A nanobody on a bacterial peroxiredoxin, followed mutation by mutation

The surface this binder covers is mostly helix, lined with small side chains: alanines, a serine and threonines, with two leucines adding greasy bulk. A glycine loop borders it on one side, and an arginine and a glutamate supply charge. The target is a peroxiredoxin from Pseudomonadota, one of a family of enzymes that break down peroxides. The binder is a nanobody, a single antibody domain that grips mainly through three loops, CDR1, CDR2 and CDR3. Here, structures and binding effects alike are computed inferences, not laboratory observations.

Target sequence: MPGVRGLTIVVASTDAERFGSACTLASAHAALGGRTRLYLHDAAVRVLTAEHRLLATAQELGVAVIACQTGLAAQGVALPAGTEGGGMVSLLADLGDDRLIVV
Starting nanobody sequence: QVQLQESGGGLVQAGGSLRLSCAASGITVSNSVLAWYRQTPGKQRERIAIITLTGKIIYVDSVKGRFTISRDDAKNTMYLQMNSLIPEDTAVYYCNLHDFRGNTIDGFWGRGTQVTVSS

The two are predicted to dock like this:
Amino acid sequence: MPGVRGLTIVVASTDAERFGSACTLASAHAALGGRTRLYLHDAAVRVLTAEHRLLATAQELGVAVIACQTGLAAQGVALPAGTEGGGMVSLLADLGDDRLIVV
Amino acid sequence: QVQLQESGGGLVQAGGSLRLSCAASGITVSNSVLAWYRQTPGKQRERIAIITLTGKIIYVDSVKGRFTISRDDAKNTMYLQMNSLIPEDTAVYYCNLHDFRGNTIDGFWGRGTQVTVSS
Repeated sequence: MPGVRGLTIVVASTDAERFGSACTLASAHAALGGRTRLYLHDAAVRVLTAEHRLLATAQELGVAVIACQTGLAAQGVALPAGTEGGGMVSLLADLGDDRLIVV
Repeated sequence: QVQLQESGGGLVQAGGSLRLSCAASGITVSNSVLAWYRQTPGKQRERIAIITLTGKIIYVDSVKGRFTISRDDAKNTMYLQMNSLIPEDTAVYYCNLHDFRGNTIDGFWGRGTQVTVSS
């Protein structure tokens, strides 16, 4: 039986309410069994500098969190355990038939 | 209040089996995403098995074929059957439930139960 199509969410802004919405969408999609990736682009990696309840919830539900490696370097942010480093090219190379959205 | 209580841990020889239970109150397992985690000292907790809202079950490679996650809705309880145990399975095992009945997606954790596999 076909499952839920994958979802890849690019977080392109630093707005806290948009980030919370991205995490909520990711969590709901993962809860339905869909492959779910949340990519933190550029300055958006800064959400990793402190605990974030909605991000933690997403990770607990199986959302893969991927941080832009150039963003981590530029922002001086260490990659936390449980988070992958990556880039936009590798993200798109592994996209398959995922839906792709930018928030 | 939501409470999750793990049981069934203990000491077992390599090759042996254990069944872990997670009894829930204040939250309904049939409406939840259900997961088992484990943690060894100095490492992050690792999710090893999950049942999604659609009933899809996913395991990490290191436990596939040996561990089985299941639930009993009538007892409001989740289980982890662990077979063919190896010393590397030694860890504290936690149940994790996310309730989707309210306005939020809240996650809840049990207190953990120790599993020790001796050679």

Both chains are numbered sequentially, so the nanobody's numbers follow no antibody scheme. In the starting model, the binder's CDR2 runs along target residues Ala31, Leu32 and Gly33. Its Leu53 pairs backbone to backbone with Ala31, while the side chains of Thr54 and Lys56 hydrogen-bond to the backbones of Leu32 and Gly33. From CDR1, Val33 packs on Ala31 and Leu61. In CDR3, His98 hydrogen-bonds to Glu60, Phe100 covers Ala31 and Leu61, Ile105 meets Thr57, and Asp106 forms a salt bridge with Arg53. Framework residue Tyr37 hydrogen-bonds to the backbone of Glu60. Each round changes two binder residues in the current lead, which at first is this starting design.

Round 1 combines L53D in CDR2 with H98R in CDR3. Leu53 packs on the target's Ala31 as well as pairing with its backbone; His98 bonds to Glu60 and packs on Glu60 and Leu61. Against the target, the L53D and H98R variant is predicted to perform far worse than the current lead, which stays unchanged. The model finds no binding arrangement it can trust. A charged aspartate in place of leucine probably suits the apolar Ala31 badly, though the pair cannot be separated.

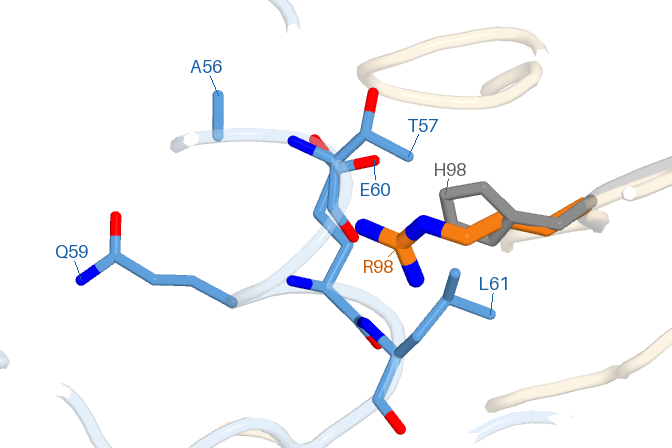
H98R near target residues Thr57, Glu60 and Leu61, with the old side chain gray, the new one orange and the target blue. Only one of the repeated predictions is pictured each time, with dashes for its possible hydrogen bonds; only those that persist from model to model count as bonds in the text.

Round 2 combines T52F in CDR2 with N103D in CDR3. Thr52 packs only on Gly33, and Asn103 has no steady contact. Predicted affinity after T52F and N103D stands above that of the current lead, so both mutations are carried forward. Phe52 now covers Ala31, Leu32 and Gly33, while Asp103 only grazes Thr24 and Lys56 loses its packing on Gly33. The larger, apolar phenylalanine likely helps by covering more of this patch.

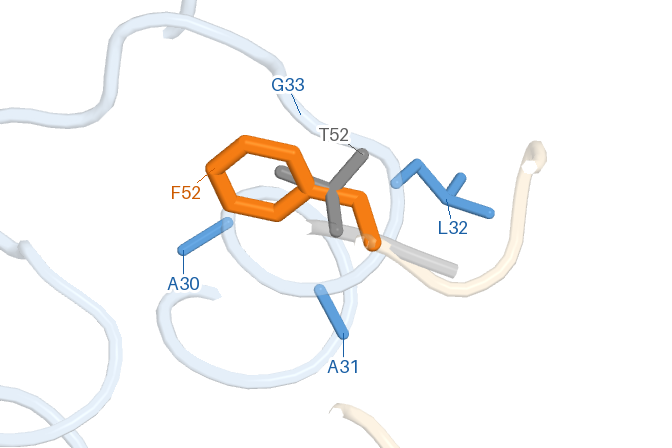
T52F beside target residues Ala31, Leu32 and Gly33.

Round 3 combines F52N and L53V, neighbors in CDR2. Phe52 covers Ala31, Leu32 and Gly33; Leu53 packs on and pairs with Ala31. Affinity annotation (F52N with L53V): a large predicted decline from the current lead, which is kept. No reliable pose emerges, so there are no new contacts to read. Asparagine is smaller and more polar than phenylalanine, a likely handicap against alanine and leucine.

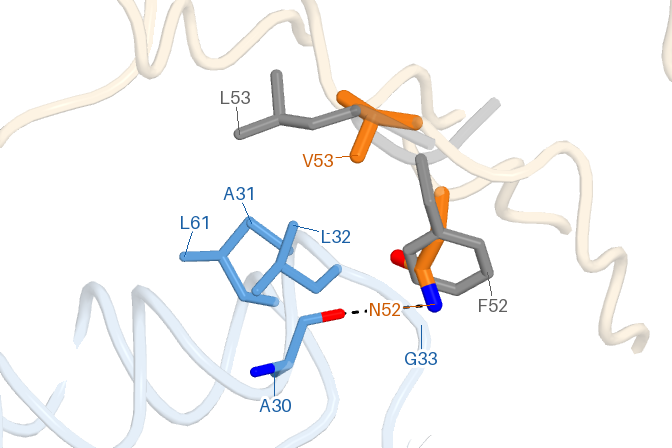
F52N and L53V near target residues Ala31, Leu32 and Gly33.

Round 4 combines F52D with I105V in CDR3. Phe52 has the contacts just described; Ile105 packs on Thr57, and its backbone hydrogen-bonds to Arg53. The predicted effect of F52D and I105V on binding, judged against the current lead, is a reduction, and neither is kept. Asp52 merely brushes the residues that Phe52 covered, and the side-chain hydrogen bonds of Thr54 and Lys56 disappear. Val105 keeps Thr57 and adds Ser27, but loses the bond to Arg53. A small, charged residue at 52 is probably a poor match for an apolar patch.

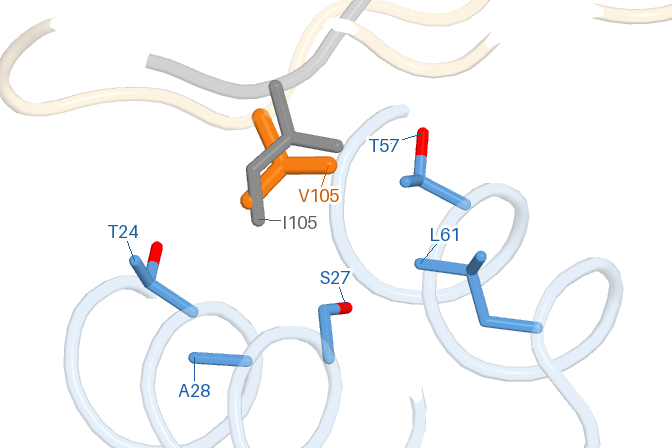
I105V near target residues Ser27, Ala28 and Thr57.

Round 5 combines K56R in CDR2 with D103E in CDR3. The side chain of Lys56 hydrogen-bonds to the backbone of Gly33, and Asp103 has only its slight touch on Thr24. K56R with D103E is predicted to weaken binding to the target, so the current lead stands. Arg56 keeps the hydrogen bond, Glu103 loses the touch, and Phe52 gains Ala30. Both swaps preserve charge, and these small shifts do not clearly explain the result.

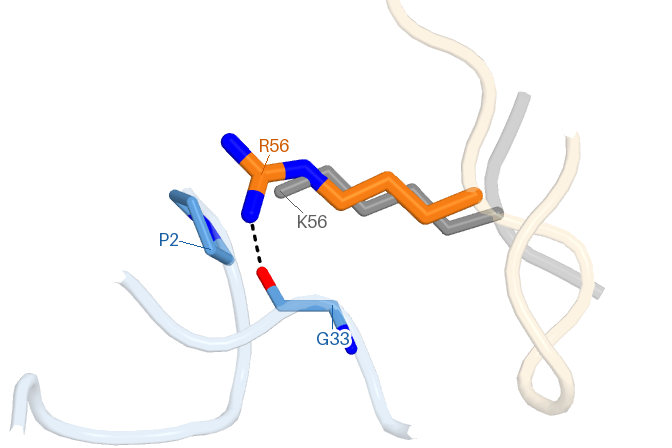
K56R beside target residues Pro2 and Gly33.

Round 6 combines F52Y in CDR2 with F100E in CDR3. Phe52 packs on Ala31, Leu32 and Gly33; Phe100 packs on Ala31 and Leu61. Note: F52Y with F100E is expected to weaken the complex with the target, and the lead is unchanged. Tyr52 retains all three contacts, whereas Glu100 has none that hold, and Ile105 also loses Thr57. A negative charge probably sits poorly where phenylalanine met alanine and leucine. Tyrosine's own effect at 52 stays unresolved.

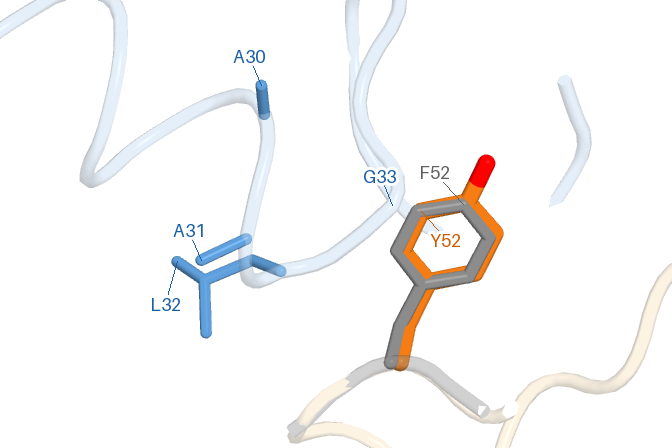
F52Y on target residues Ala31, Leu32 and Gly33.

Round 7 combines L53V and T54R in CDR2. Leu53 packs on and pairs with Ala31; Thr54 packs on Leu32 and hydrogen-bonds to its backbone. Against the target, the L53V and T54R variant is predicted to perform worse than the current lead, which is retained. Val53 keeps its pairing and adds Leu32. Arg54 still packs there but loses the hydrogen bond. Elsewhere, Phe100 gives up Ala31 and Ile105 trades Thr57 for Ala28. With so much rearranged, no single cause stands out.

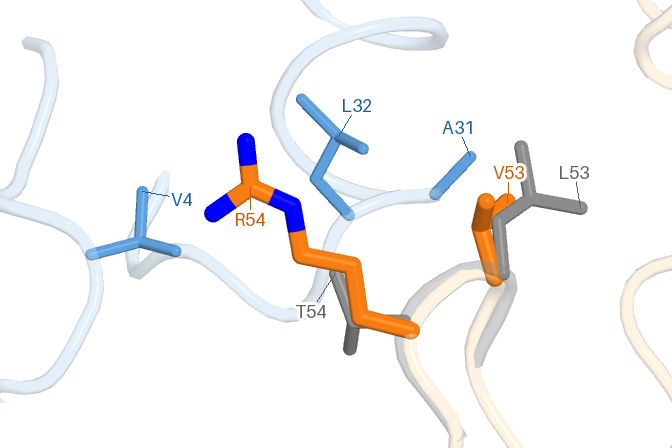
L53V and T54R near target residues Ala31 and Leu32.

Round 8 combines T54K in CDR2 with F100Y in CDR3. Thr54 packs on and bonds to Leu32, and Phe100 covers Ala31 and Leu61. Predicted affinity after T54K and F100Y stands below that of the current lead, and both are dropped. Lys54 packs on Leu32 without the hydrogen bond, and Lys56 loses its bond to Gly33. Tyr100 packs on Ala28 instead of its former partners. Tyrosine's added polar hydroxyl may fit this greasy spot less well.

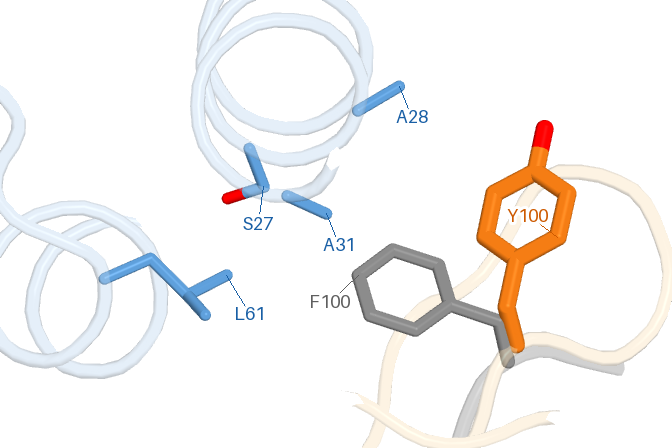
F100Y near target residues Ala28, Ala31 and Leu61.

Round 9 combines L53I in CDR2 with D106S in CDR3. Leu53 packs on and pairs with Ala31; Asp106 makes the salt bridge to Arg53. Affinity annotation (L53I with D106S): no clear predicted departure from the current lead, which remains in place. Ile53 keeps its contacts and adds Leu32, while Ser106 touches nothing steadily. Serine has no charge to offer Arg53, so either the salt bridge counts for little in the model or the isoleucine offsets its loss.

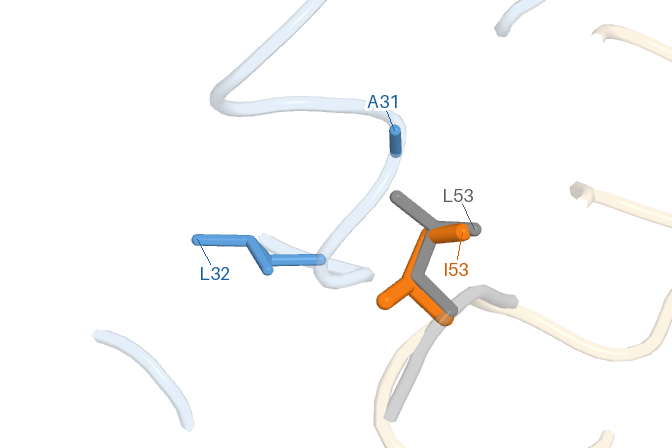
L53I beside target residues Ala31 and Leu32.

Round 10 combines F52T in CDR2, a return to the original threonine, with H98Y in CDR3. Phe52 covers Ala31, Leu32 and Gly33; His98 bonds to Glu60 and packs on Glu60 and Leu61. The predicted effect of F52T and H98Y on binding, judged against the current lead, is a reduction, and neither is adopted. Thr52 reaches only Gly33. Tyr98 keeps its partners and adds Thr57, though framework Trp109 loses Glu60. The smaller residue at 52 probably costs apolar coverage.

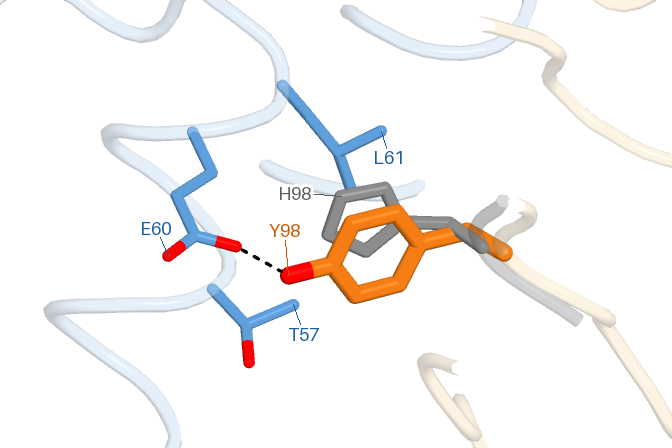
H98Y near target residues Thr57, Glu60 and Leu61.

Round 11 combines T54P in CDR2 with I105V in CDR3. Thr54 packs on and bonds to Leu32; Ile105 packs on Thr57, with its backbone bonded to Arg53. T54P with I105V is predicted to weaken binding to the target severely, so the lead does not move. Pro54 and Val105 keep their packing but lose those hydrogen bonds, and Lys56 loses its bond to Gly33. Proline's side chain cannot hydrogen-bond, which probably contributes.

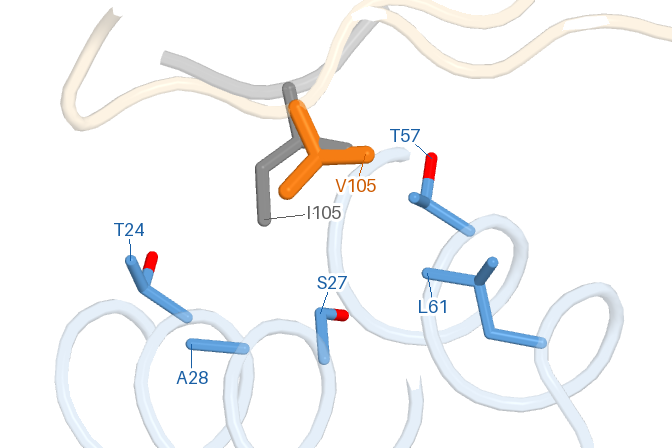
I105V near target residues Ser27, Ala28 and Thr57.

Round 12 combines F52I in CDR2 with D106E in CDR3. Phe52 covers the Ala31, Leu32 and Gly33 patch, and Asp106 bridges to Arg53. Note: F52I with D106E is expected to weaken the complex with the target, and the current lead is kept. Ile52 makes only fleeting contact with the patch, Glu106 has no steady partner despite its matching charge, and Thr54 and Lys56 lose their hydrogen bonds. Isoleucine is apolar but smaller than phenylalanine, which may explain the thinner coverage.

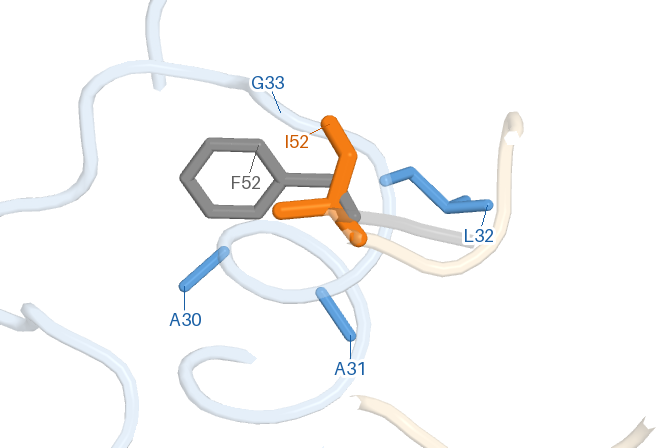
F52I near target residues Ala31, Leu32 and Gly33.

Round 13 combines F52T in CDR2 with H98I in CDR3. Phe52 and His98 begin with the contacts given in round 10. Against the target, the F52T and H98I variant is predicted to perform far worse than the current lead, which is unaltered. The model cannot place it with confidence. Round 10 used the same F52T and fell less far, so isoleucine appears worse than tyrosine at 98. Its side chain cannot hydrogen-bond to Glu60, a likely reason.

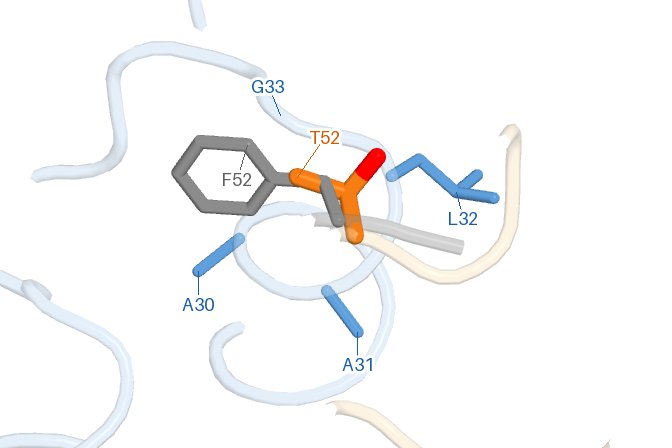
F52T near target residues Ala31, Leu32 and Gly33.

Round 14 combines I58E at the end of CDR2 with D106S in CDR3. Ile58 has no steady contact, while Asp106 holds the salt bridge to Arg53. Predicted affinity after I58E and D106S stands above that of the current lead, and both mutations join it. Neither Glu58 nor Ser106 has a lasting contact, so the contacts do not explain the gain. D106S was about neutral alongside L53I, but that does not isolate the effect of I58E.

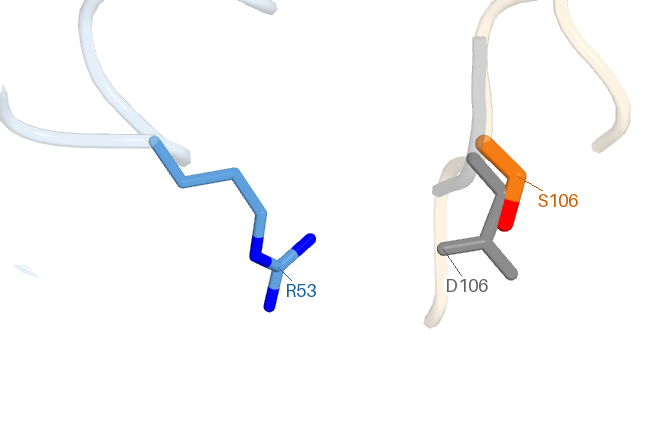
D106S and target residue Arg53.

Round 15 combines V29I in CDR1 with D99R in CDR3. Neither Val29 nor Asp99 steadily touches the target. Affinity annotation (V29I with D99R): a predicted improvement over the current lead, so both are carried forward. The new residues make no steady contacts either, but nearby Phe100 adds packing on Ala28. That extra apolar contact may help, although which mutation brings it about is unknown.

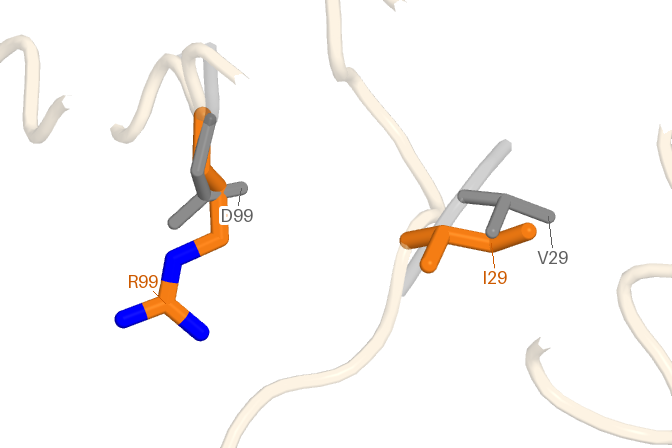
V29I and D99R, with no target residue close enough to be drawn.

Round 16 combines V33L in CDR1 with T54Y in CDR2. Val33 packs on Ala31 and Leu61; Thr54 packs on Leu32, without its earlier hydrogen bond in this lead. The predicted effect of V33L and T54Y on binding, judged against the current lead, is a large reduction, and the lead is kept. Leu33 holds Ala31 but not Leu61, Tyr54 keeps Leu32, and Phe100 also loses Leu61. Extra bulk may disturb the packing here, but from which position is unclear.

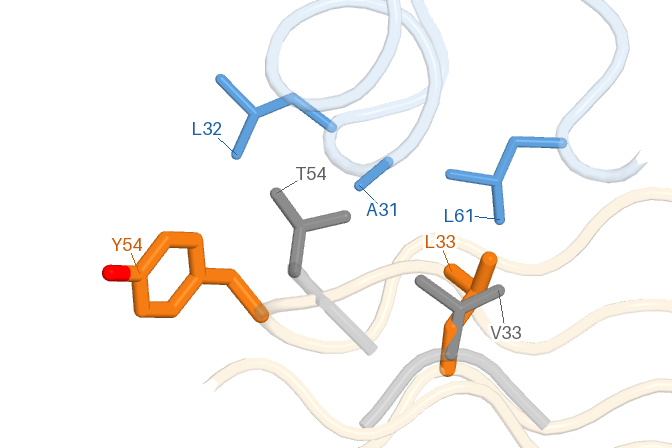
V33L and T54Y near target residues Ala31, Leu32 and Leu61.

Round 17 combines F100Y and I105F in CDR3. Phe100 now packs on Ser27, Ala28, Ala31 and Leu61, and Ile105 on Thr57. F100Y with I105F is predicted to weaken binding to the target, so neither is kept. Phe105 takes over all four of Phe100's partners, leaving Tyr100 with no steady contact and Thr57 without residue 105. An aromatic ring still covers the patch, so contacts alone do not settle why the exchange costs affinity.

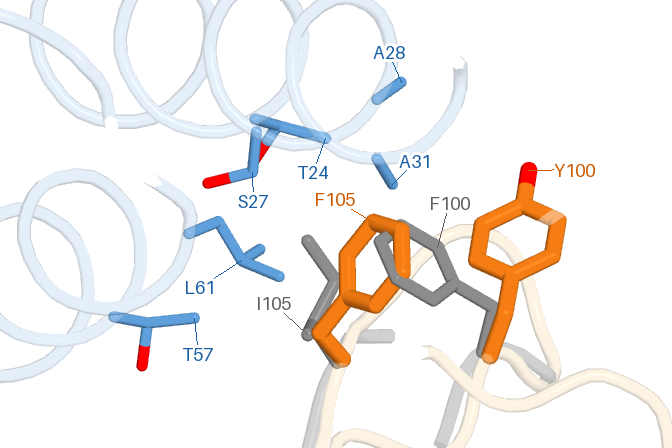
F100Y and I105F near target residues Ser27, Ala28, Ala31, Thr57 and Leu61.

Round 18 combines T54W in CDR2 with I105L in CDR3. Thr54 packs on Leu32, and Ile105 on Thr57. Note: T54W with I105L is expected to weaken the complex with the target greatly, and the lead holds. Trp54 adds Val4 and Leu105 adds Leu61, yet Phe100 loses both Ala31 and Leu61. The new contacts evidently do not compensate in the model; tryptophan's bulk may be part of the problem.

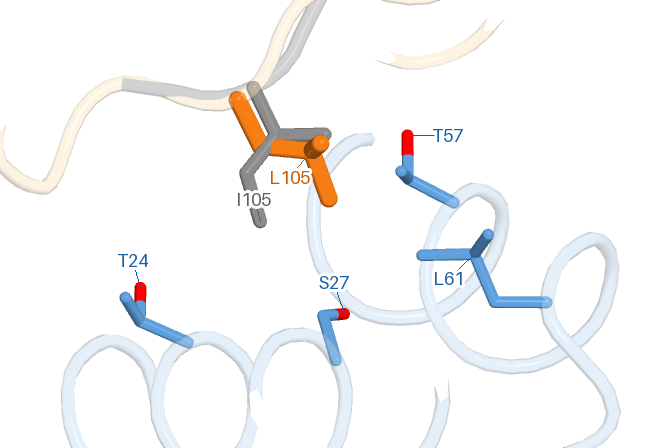
I105L near target residues Thr57 and Leu61.

Round 19 combines H98S and F100D in CDR3. His98 bonds to Glu60 and packs on Glu60 and Leu61; Phe100 covers Ser27, Ala28, Ala31 and Leu61. Against the target, the H98S and F100D variant is predicted to perform far worse than the current lead, which is not replaced. No dependable pose is found. Aspartate brings charge to an apolar contact, and serine is much smaller than histidine, so both may contribute.

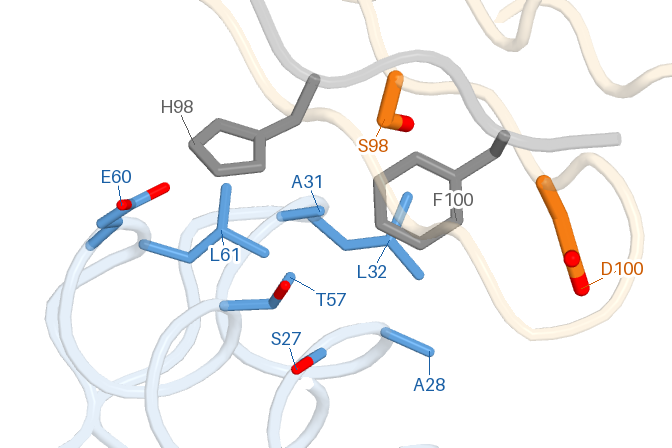
H98S and F100D near target residues Ala28, Ala31, Glu60 and Leu61.

The overall best is therefore the round 15 design, carrying V29I, T52F, I58E, D99R, N103D and D106S. It is predicted to bind far better than the starting nanobody, with moderate confidence in its modelled interface.

Best nanobody sequence: QVQLQESGGGLVQAGGSLRLSCAASGITISNSVLAWYRQTPGKQRERIAIIFLTGKIEYVDSVKGRFTISRDDAKNTMYLQMNSLIPEDTAVYYCNLHRFRGDTISGFWGRGTQVTVSS

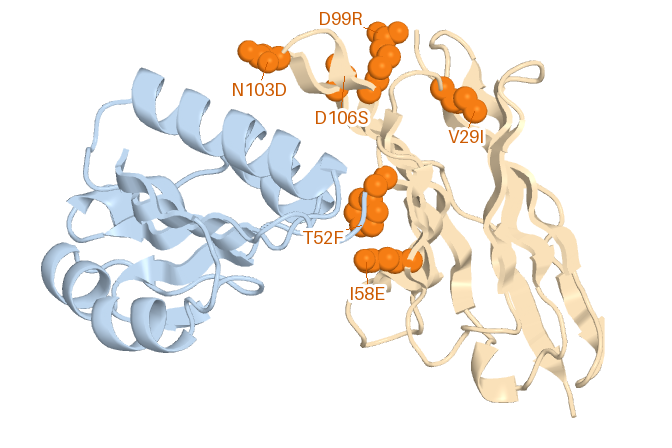
The whole final complex, target pale blue and binder pale orange, with the side chains changed from the start as orange spheres.

What this target wants, as far as the predictions go, is close apolar coverage of Ala31, Leu32 and Leu61, with a polar contact at Glu60. At binder position 52 they favor phenylalanine: threonine, isoleucine, asparagine and aspartate all came in losing pairs, and tyrosine was never tested apart from F100E. At 53 an apolar side chain fits best. Isoleucine looks tolerable, valine appeared only in losing pairs, and aspartate is best avoided.

Phenylalanine is also favored at 100, where tyrosine and acidic residues accompanied losses. At 98, histidine serves both Glu60 and Leu61; tyrosine seems less harmful than isoleucine, while arginine and serine came in pairs that fell far. Keeping valine at 33, threonine at 54 and isoleucine at 105 is the cautious choice, since every replacement tried there was in a losing pair. Thr54's hydrogen bond is absent from the best model, so its packing on Leu32 may matter more.

The salt bridge from Asp106 to Arg53 looks dispensable, because the design improved without it. The gains that came with changes at 29, 58 and 99 show that residues without steady contacts can still matter to the prediction, but not why. Above all, the predictions advise against placing charge or losing bulk where the binder meets the alanine and leucine patch, and against assuming that a larger side chain, or an added contact, means tighter binding.